# Antibody Fv variants against an Acetobacter DUF1653 domain-containing protein

Target, a DUF1653 domain-containing protein from Acetobacter: MKERFKVAIPPQAVEHLFIMNTHAQNMIDTTTPEHPRPGLYRHYKGGLYTVICVGRHSETEEWLVTYRSEALGSYWVRPLSMWQEHVNGTPRFTFIE

Starting Fv, with heavy (HC) and light (LC) chains each numbered sequentially: VH: QVQLQESGPGLVKPSETLSLTCTVSGFSSGGDLWHWVRQAPGKGLEWLGVIYGGEDPDYNTPFTSRLTISVDTSKNQFSLKLSSVTAADTAVYYCARMDLTGLDHWGQGTLVTVSS VL: EIVLTQSPDFQSVTPKEKVTITCRASQSISKFLHWYQQKPDQSPKLLIKHASTLESGIPSRFSGSGSGTDFTLTINSLEAEDAATYYCQQDYGFPFTFGQGTKLEIK

This is the structural model for those sequences.
Amino acid sequence: MKERFKVAIPPQAVEHLFIMNTHAQNMIDTTTPEHPRPGLYRHYKGGLYTVICVGRHSETEEWLVTYRSEALGSYWVRPLSMWQEHVNGTPRFTFIE
Amino acid sequence: QVQLQESGPGLVKPSETLSLTCTVSGFSSGGDLWHWVRQAPGKGLEWLGVIYGGEDPDYNTPFTSRLTISVDTSKNQFSLKLSSVTAADTAVYYCARMDLTGLDHWGQGTLVTVSS
Amino acid sequence: EIVLTQSPDFQSVTPKEKVTITCRASQSISKFLHWYQQKPDQSPKLLIKHASTLESGIPSRFSGSGSGTDFTLTINSLEAEDAATYYCQQDYGFPFTFGQGTKLEIK
């Protein structure tokens, strides 16, 4: 959903209606990225991590990867762009299963 | 294909530092994880630690205070140093490779004896 | 630390028979369990990767199964050359660990 919008008829959606056009609405992508898929990943340093899901930050609209450290048992979140990074030509995370 | 060869002194005195080098030859993807494993005579395999490209290694718990694994990428080598050795450190030492999972390439092993 | 317990510790086996070796993990390790063969005075050799994937060059009489905590290595129709010590190993979590080993001898 777009940030709080400013054009109203009804009052609460006034800013939405003002800045929206049909073309822009049709281009708003709510589809979760296909990758990274849920499952187990080998970190380039040898640790194992489970991707739980990919979600969208409600304020910034940035895609975030939610994952679990198998070593620590804790849950972490990082930007999708950081998940997909390469370290010296090696993927930071490589899917296994 | 990757080949691994351990080298270093076969005899080390108690309280001194055991030092070994694994020389890596052949082609690798560059994403490989480099391991040290040892085996005391007549005993099972014991994982010592792993390193990637000179990054901070991970060590087996009993060795965290005595073990150093390092990489010299210019020589295609990685090394093991184990300080303050005792007779309990007498073993065959193996270097090994892991691509993503499983140790699929091993060196031939080198026996290190800790004795006066 | 994830402890791997193999069974049996030792087995004397007649050629051509089926052999089963088990490995039990102290917690779930998914499929991150690997099997190695070590013959006397030789380096370990990876047989089965990721619970069930047969490594290239390994005879098809070897197979692996399991997931979670219970894993099995099977040798269908044992050959004399299969006399060795077999180890399971996990890389699910640090520290990586080996089972204590299972020694197979030929009767």

All structures and binding outcomes described here were computed, and none rests on a measured affinity.

## The light-chain loops

The first variant carried LC G93L in CDR-L3, where the glycine had made no consistent contact with the target. The replacement was predicted to strengthen binding greatly and became the baseline, the design against which the next variants were built and compared. LC Leu93 packed against target Glu70 and Ala71, and HC Leu100 gained contact with target Ile96. The leucine probably covered a loop surface that glycine could not reach.

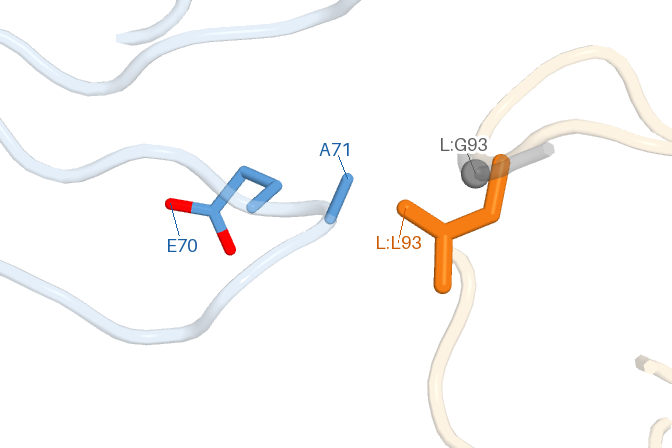
LC G93L beside target Glu70 and Ala71, with the old side chain in gray, the new one in orange and target residues in blue. In every panel, a dashed line is a polar contact in that particular model; the description keeps to bonds found in a majority of the models.

LC K31H replaced a CDR-L1 lysine that only grazed target Glu97. This variant was predicted to bind much more weakly than the baseline. It could not be placed reliably on the target, so no contacts were available to explain the loss.

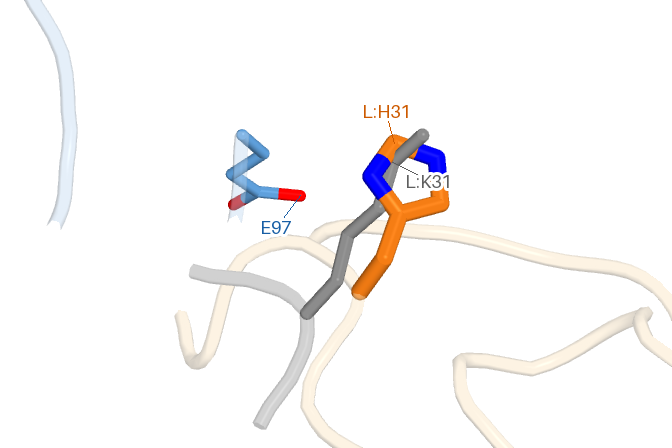
LC K31H beside target Glu97.

In CDR-L3, LC Y92W enlarged a tyrosine that lay against target Leu48 and Glu70 and hydrogen-bonded to the latter. Binding was predicted to weaken. The tryptophan touched target Leu40, Leu48 and Glu70 but made no hydrogen bond, and LC Phe32 lost contact with target Arg42 and Glu97. The wider ring apparently did not make up for the missing hydroxyl and may have crowded LC Phe32.

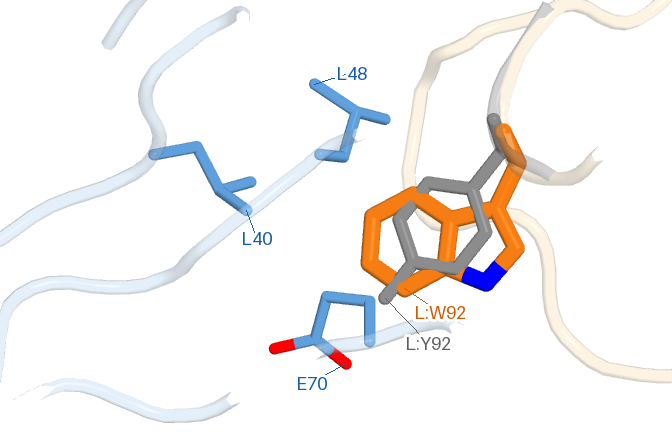
LC Y92W with target Leu40, Leu48 and Glu70.

## CDR-H3 and CDR-L3

HC L100G removed a CDR-H3 side chain that rested on target Thr94 and Ile96, at a position that also made a backbone hydrogen bond with target Arg42. The replacement was predicted to weaken binding sharply, and the modelled complex was uncertain. Glycine can still form backbone hydrogen bonds, so lost nonpolar contact or a more flexible loop was the likelier cause.

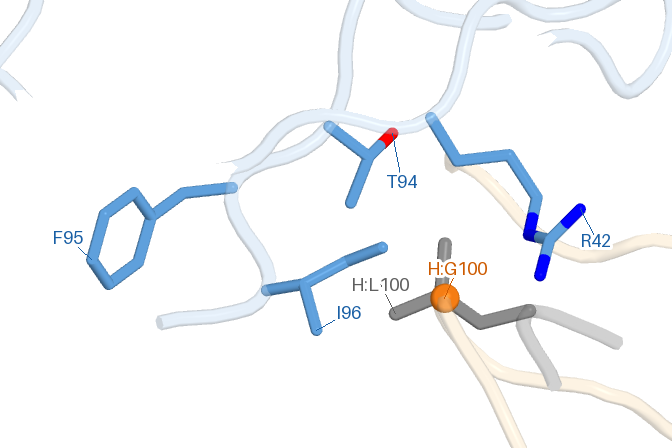
HC L100G with target Arg42, Thr94 and Ile96.

LC F94S put a small polar residue in place of the CDR-L3 ring covering target Gly46. Much weaker binding was predicted, with no dependable orientation on the target. A glycine leaves its backbone open to a flat aromatic ring, and serine was probably too small to cover that surface.

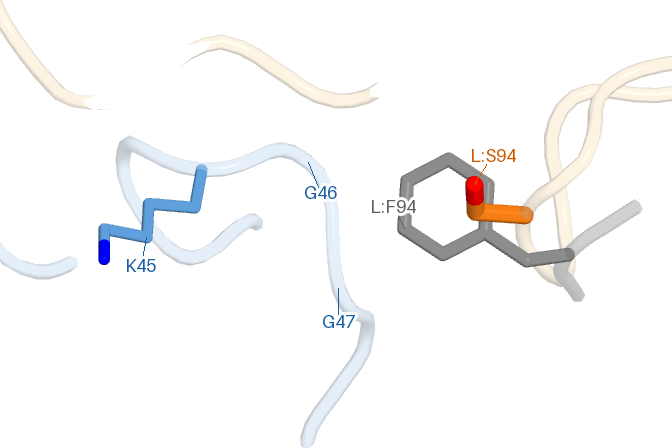
LC F94S with target Lys45, Gly46 and Gly47.

LC Y92K introduced a positive charge where tyrosine had contacted target Leu48 and hydrogen-bonded to target Glu70. The variant was predicted to bind far more weakly, and its placement was unresolved. Any attraction to the glutamate seemed not to compensate for the ring and its hydroxyl.

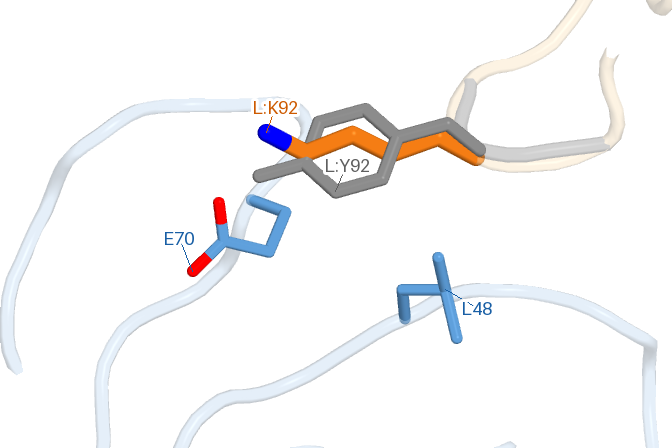
LC Y92K with target Leu48 and Glu70.

At the next position, LC L93R exchanged the leucine lying against target Glu70 and Ala71 for arginine. This was predicted to weaken binding substantially. The arginine kept only the contact with Ala71 and formed no salt bridge to Glu70. Elsewhere, HC Gly30 gained a backbone hydrogen bond to target Thr90, while LC Phe32 lost contact with target Arg42. The site appeared to favor compact nonpolar packing despite the nearby negative charge.

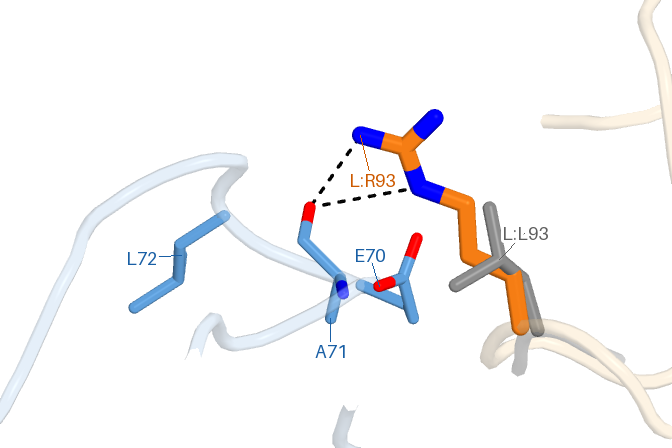
LC L93R with target Glu70, Ala71 and Leu72.

## The heavy-chain loops

HC L33I moved the branch point of a CDR-H1 side chain that sat against target Lys45 and Gly46. The variant was predicted to bind much more weakly, and no trustworthy model of the complex emerged. Isoleucine branches next to the backbone and may have reached this surface less well than leucine.

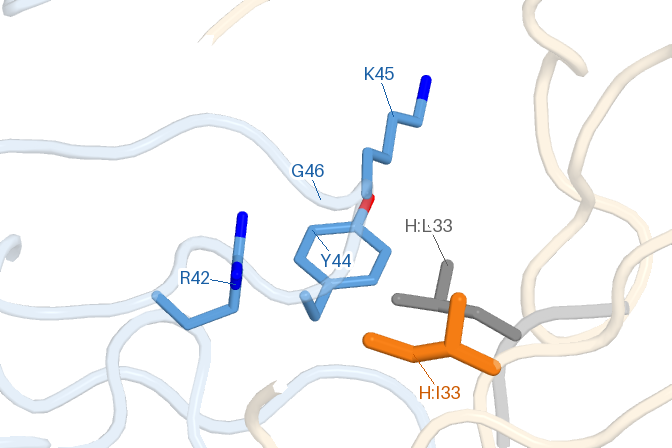
HC L33I with target Arg42, Tyr44, Lys45 and Gly46.

In CDR-H3, HC T101V swapped a hydroxyl for a methyl group in a threonine that hydrogen-bonded to target Arg42. The variant was predicted to bind more tightly and became the baseline, retaining LC G93L. Valine gave up the hydrogen bond and settled against target Ile96. HC Glu55 gained contact with target Tyr44, whereas LC Phe32 and LC His50 lost their packing against target Glu97. Nonpolar contact with Ile96 was probably worth more here than the polar bond.

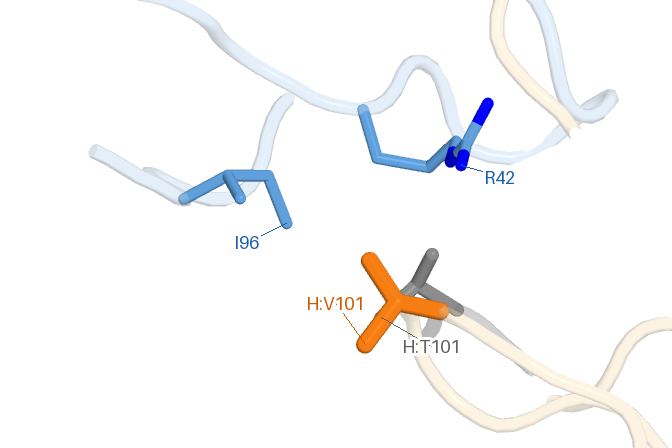
HC T101V with target Arg42 and Ile96.

HC D58Q neutralized a CDR-H2 aspartate that only brushed target Lys45. Predicted binding was essentially unchanged, and the baseline was kept. The glutamine made no lasting target contact. A backbone hydrogen bond from HC Gly31 to target Thr90 disappeared, as did the packing of HC Glu55 against target Tyr44. The position seemed too peripheral for its charge to matter much.

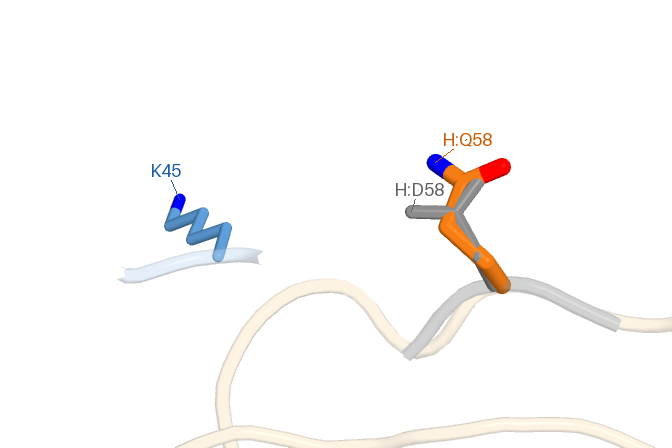
HC D58Q beside target Lys45.

## The aromatic residues over target Leu48

LC Y92K was next made in the baseline containing HC Val101, again replacing the tyrosine that touched target Leu48 and hydrogen-bonded to target Glu70. It was predicted to weaken binding. This time the lysine lay along Leu48 and formed a salt bridge with Glu70. LC His50 regained packing against target Glu97, but LC Ser30 lost its hydrogen bond to that residue. Even with its charge paired, a flexible lysine appeared to fit less well than the rigid tyrosine.

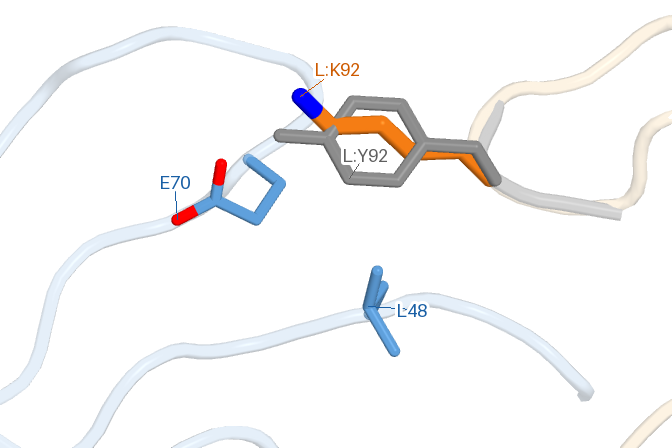
LC Y92K beside target Leu48 and Glu70.

LC F32D placed a carboxylate in CDR-L1, where phenylalanine had nestled among target Leu40, Leu48 and Ile96. Far weaker binding was predicted, and the variant had no well-defined position on the target. Aspartate would leave this hydrophobic patch poorly covered and might also repel target Glu97.

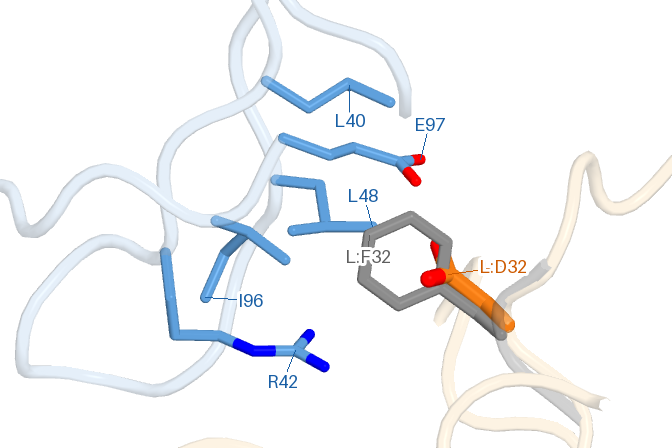
LC F32D, superimposed on the baseline's pose, with target Leu40, Arg42, Leu48, Ile96 and Glu97.

## CDR-H1 and CDR-L1

HC L33T put a shorter, polar side chain in place of the leucine on target Lys45 and Gly46. The variant was predicted to bind more weakly. Threonine only skimmed target Tyr44, Lys45 and Gly46. HC Tyr52 gained contact with Lys45 but lost its packing and hydrogen bond with target Thr90, suggesting that the shorter reach also unsettled a neighboring loop.

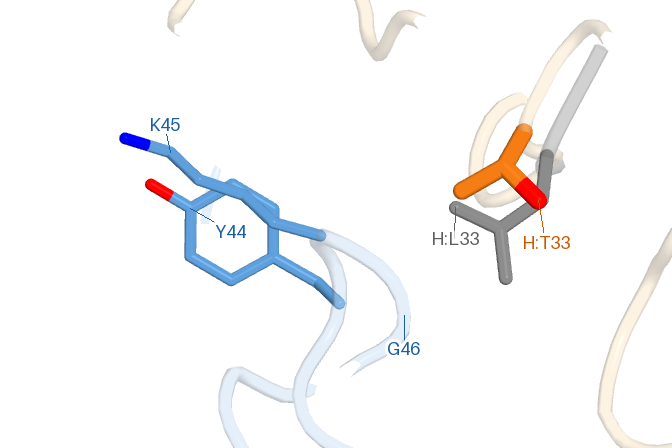
HC L33T with target Tyr44, Lys45 and Gly46.

HC L33I was then repeated in the current baseline, where the leucine still contacted target Lys45 and Gly46. It was predicted to weaken binding severely. Isoleucine made only glancing contact with target Tyr44 and Gly46. HC Tyr52 gained packing against target Val87, and LC Ser30 lost its hydrogen bond to target Glu97. Branching next to the backbone, shared by threonine and isoleucine, probably suited this site poorly, although the contacts did not explain why isoleucine fared worse.

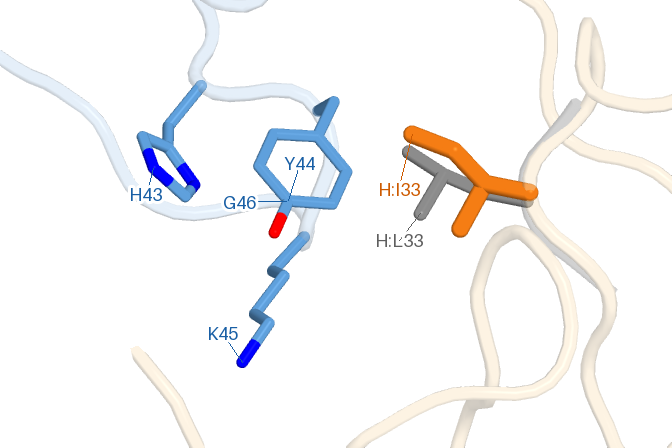
HC L33I with target His43, Tyr44, Lys45 and Gly46.

LC K31H was also repeated, with the lysine still at the edge of contact with target Glu97. The replacement was now predicted to strengthen binding, and it joined LC G93L and HC T101V in the baseline. The histidine packed against Glu97 and hydrogen-bonded to it, while LC Phe32 and LC His50 recovered their packing there. The ring probably helped gather these side chains around the glutamate. Only HC T101V distinguished this variant from the earlier LC K31H variant, so the effect seemed to depend on that background, in a way the contacts left unclear.

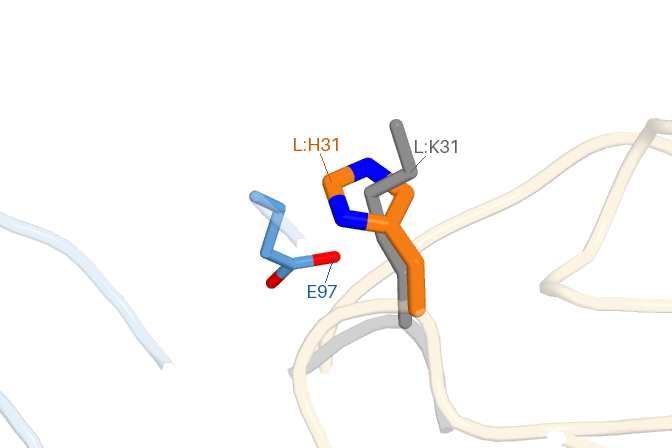
LC K31H with target Glu97.

## The target's strands and flanking loops

HC L100P introduced proline where leucine touched target Arg42, Thr94 and Ile96 and made a backbone hydrogen bond with Arg42. The variant was predicted to bind much more weakly and could not be positioned with confidence. Proline restricts the backbone whereas glycine loosens it, but both lack leucine's reach, making lost packing a plausible common cause.

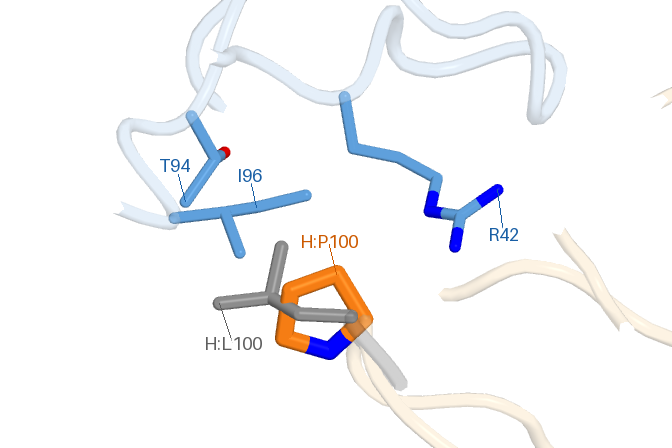
HC L100P with target Arg42, Thr94 and Ile96.

LC Y92I substituted an aliphatic side chain for the tyrosine that rested on target Leu48 and hydrogen-bonded to target Glu70. Binding was predicted to weaken greatly. Isoleucine touched Glu70 but kept neither original interaction. HC Leu33 and LC Phe32 gained contacts with target Arg42 and Glu70, respectively. However, HC Glu55 lost its salt bridge to target Lys45, HC Met98 its contact with Arg42, and LC Ser30 its hydrogen bond to target Glu97. Hydrophobicity alone seemed insufficient at this position.

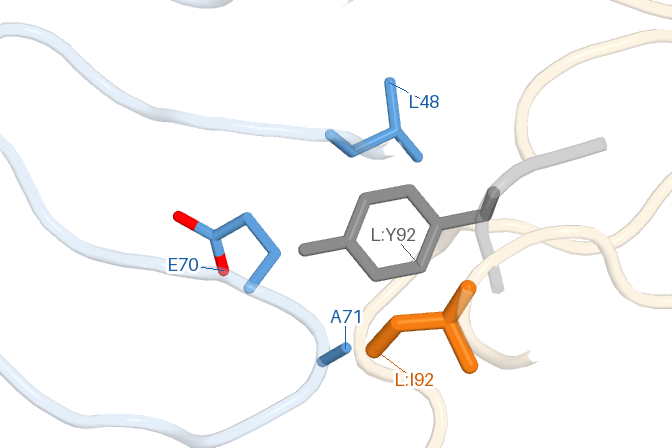
LC Y92I with target Leu48, Glu70 and Ala71.

In CDR-H2, HC Y52M replaced a tyrosine that lay against target Tyr44 and Thr90 and hydrogen-bonded to Thr90 and the backbone of target Val87. This was predicted to weaken binding sharply. Methionine preserved the packing but not the hydrogen bonds, and HC Met98, HC Leu100 and LC Phe32 all lost packing against target Arg42. The tyrosine hydroxyl probably anchored this target loop and helped align the wider interface.

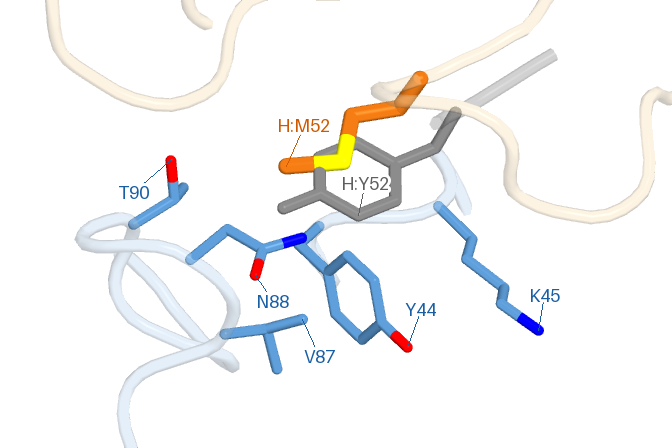
HC Y52M with target Tyr44, Val87 and Thr90.

## The interface as a whole

The best design combined LC G93L, HC T101V and LC K31H. It was predicted to bind far more tightly than the starting Fv, and its interface was modelled with confidence.

Final Fv: VH: QVQLQESGPGLVKPSETLSLTCTVSGFSSGGDLWHWVRQAPGKGLEWLGVIYGGEDPDYNTPFTSRLTISVDTSKNQFSLKLSSVTAADTAVYYCARMDLVGLDHWGQGTLVTVSS VL: EIVLTQSPDFQSVTPKEKVTITCRASQSISHFLHWYQQKPDQSPKLLIKHASTLESGIPSRFSGSGSGTDFTLTINSLEAEDAATYYCQQDYLFPFTFGQGTKLEIK

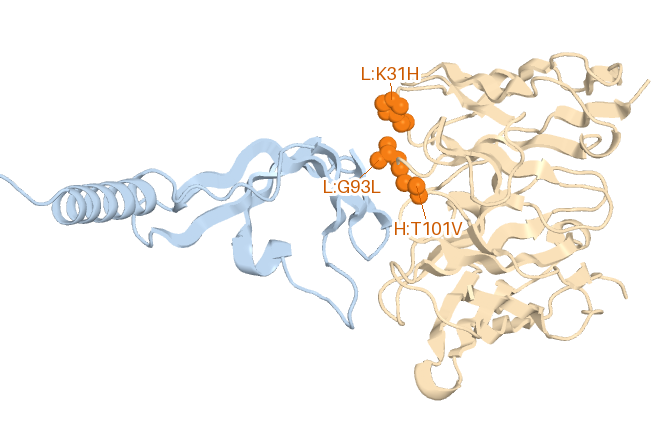
The final complex, with the target in pale blue, the Fv in pale orange and side chains that differ from the start as orange spheres.

The predictions favored nonpolar side chains over the target's strands: an aromatic LC Phe32 on target Leu40, Leu48 and Ile96, HC Leu100 on target Thr94 and Ile96, and HC Val101 beside it. Around target Gly46 they favored the ring of LC Phe94 and the particular shape of HC Leu33, and at target Glu70 and Ala71 a leucine at LC 93. Tyrosine was preferred at HC 52 and LC 92, where it combined packing with hydrogen bonding.

Polar partners met the target's charged residues. With HC Val101 present, the predictions favored LC His31 alongside LC Ser30 and LC His50 at target Glu97. LC Asp91 and HC Glu55 formed modelled salt bridges with target Arg42 and Lys45, respectively, although neither position was varied.

The predictions argued against aspartate at LC 32, arginine at LC 93, serine at LC 94, glycine or proline at HC 100, and β-branched residues at HC 33. They also disfavored every tested substitute for HC Tyr52 or LC Tyr92, even one that added a salt bridge.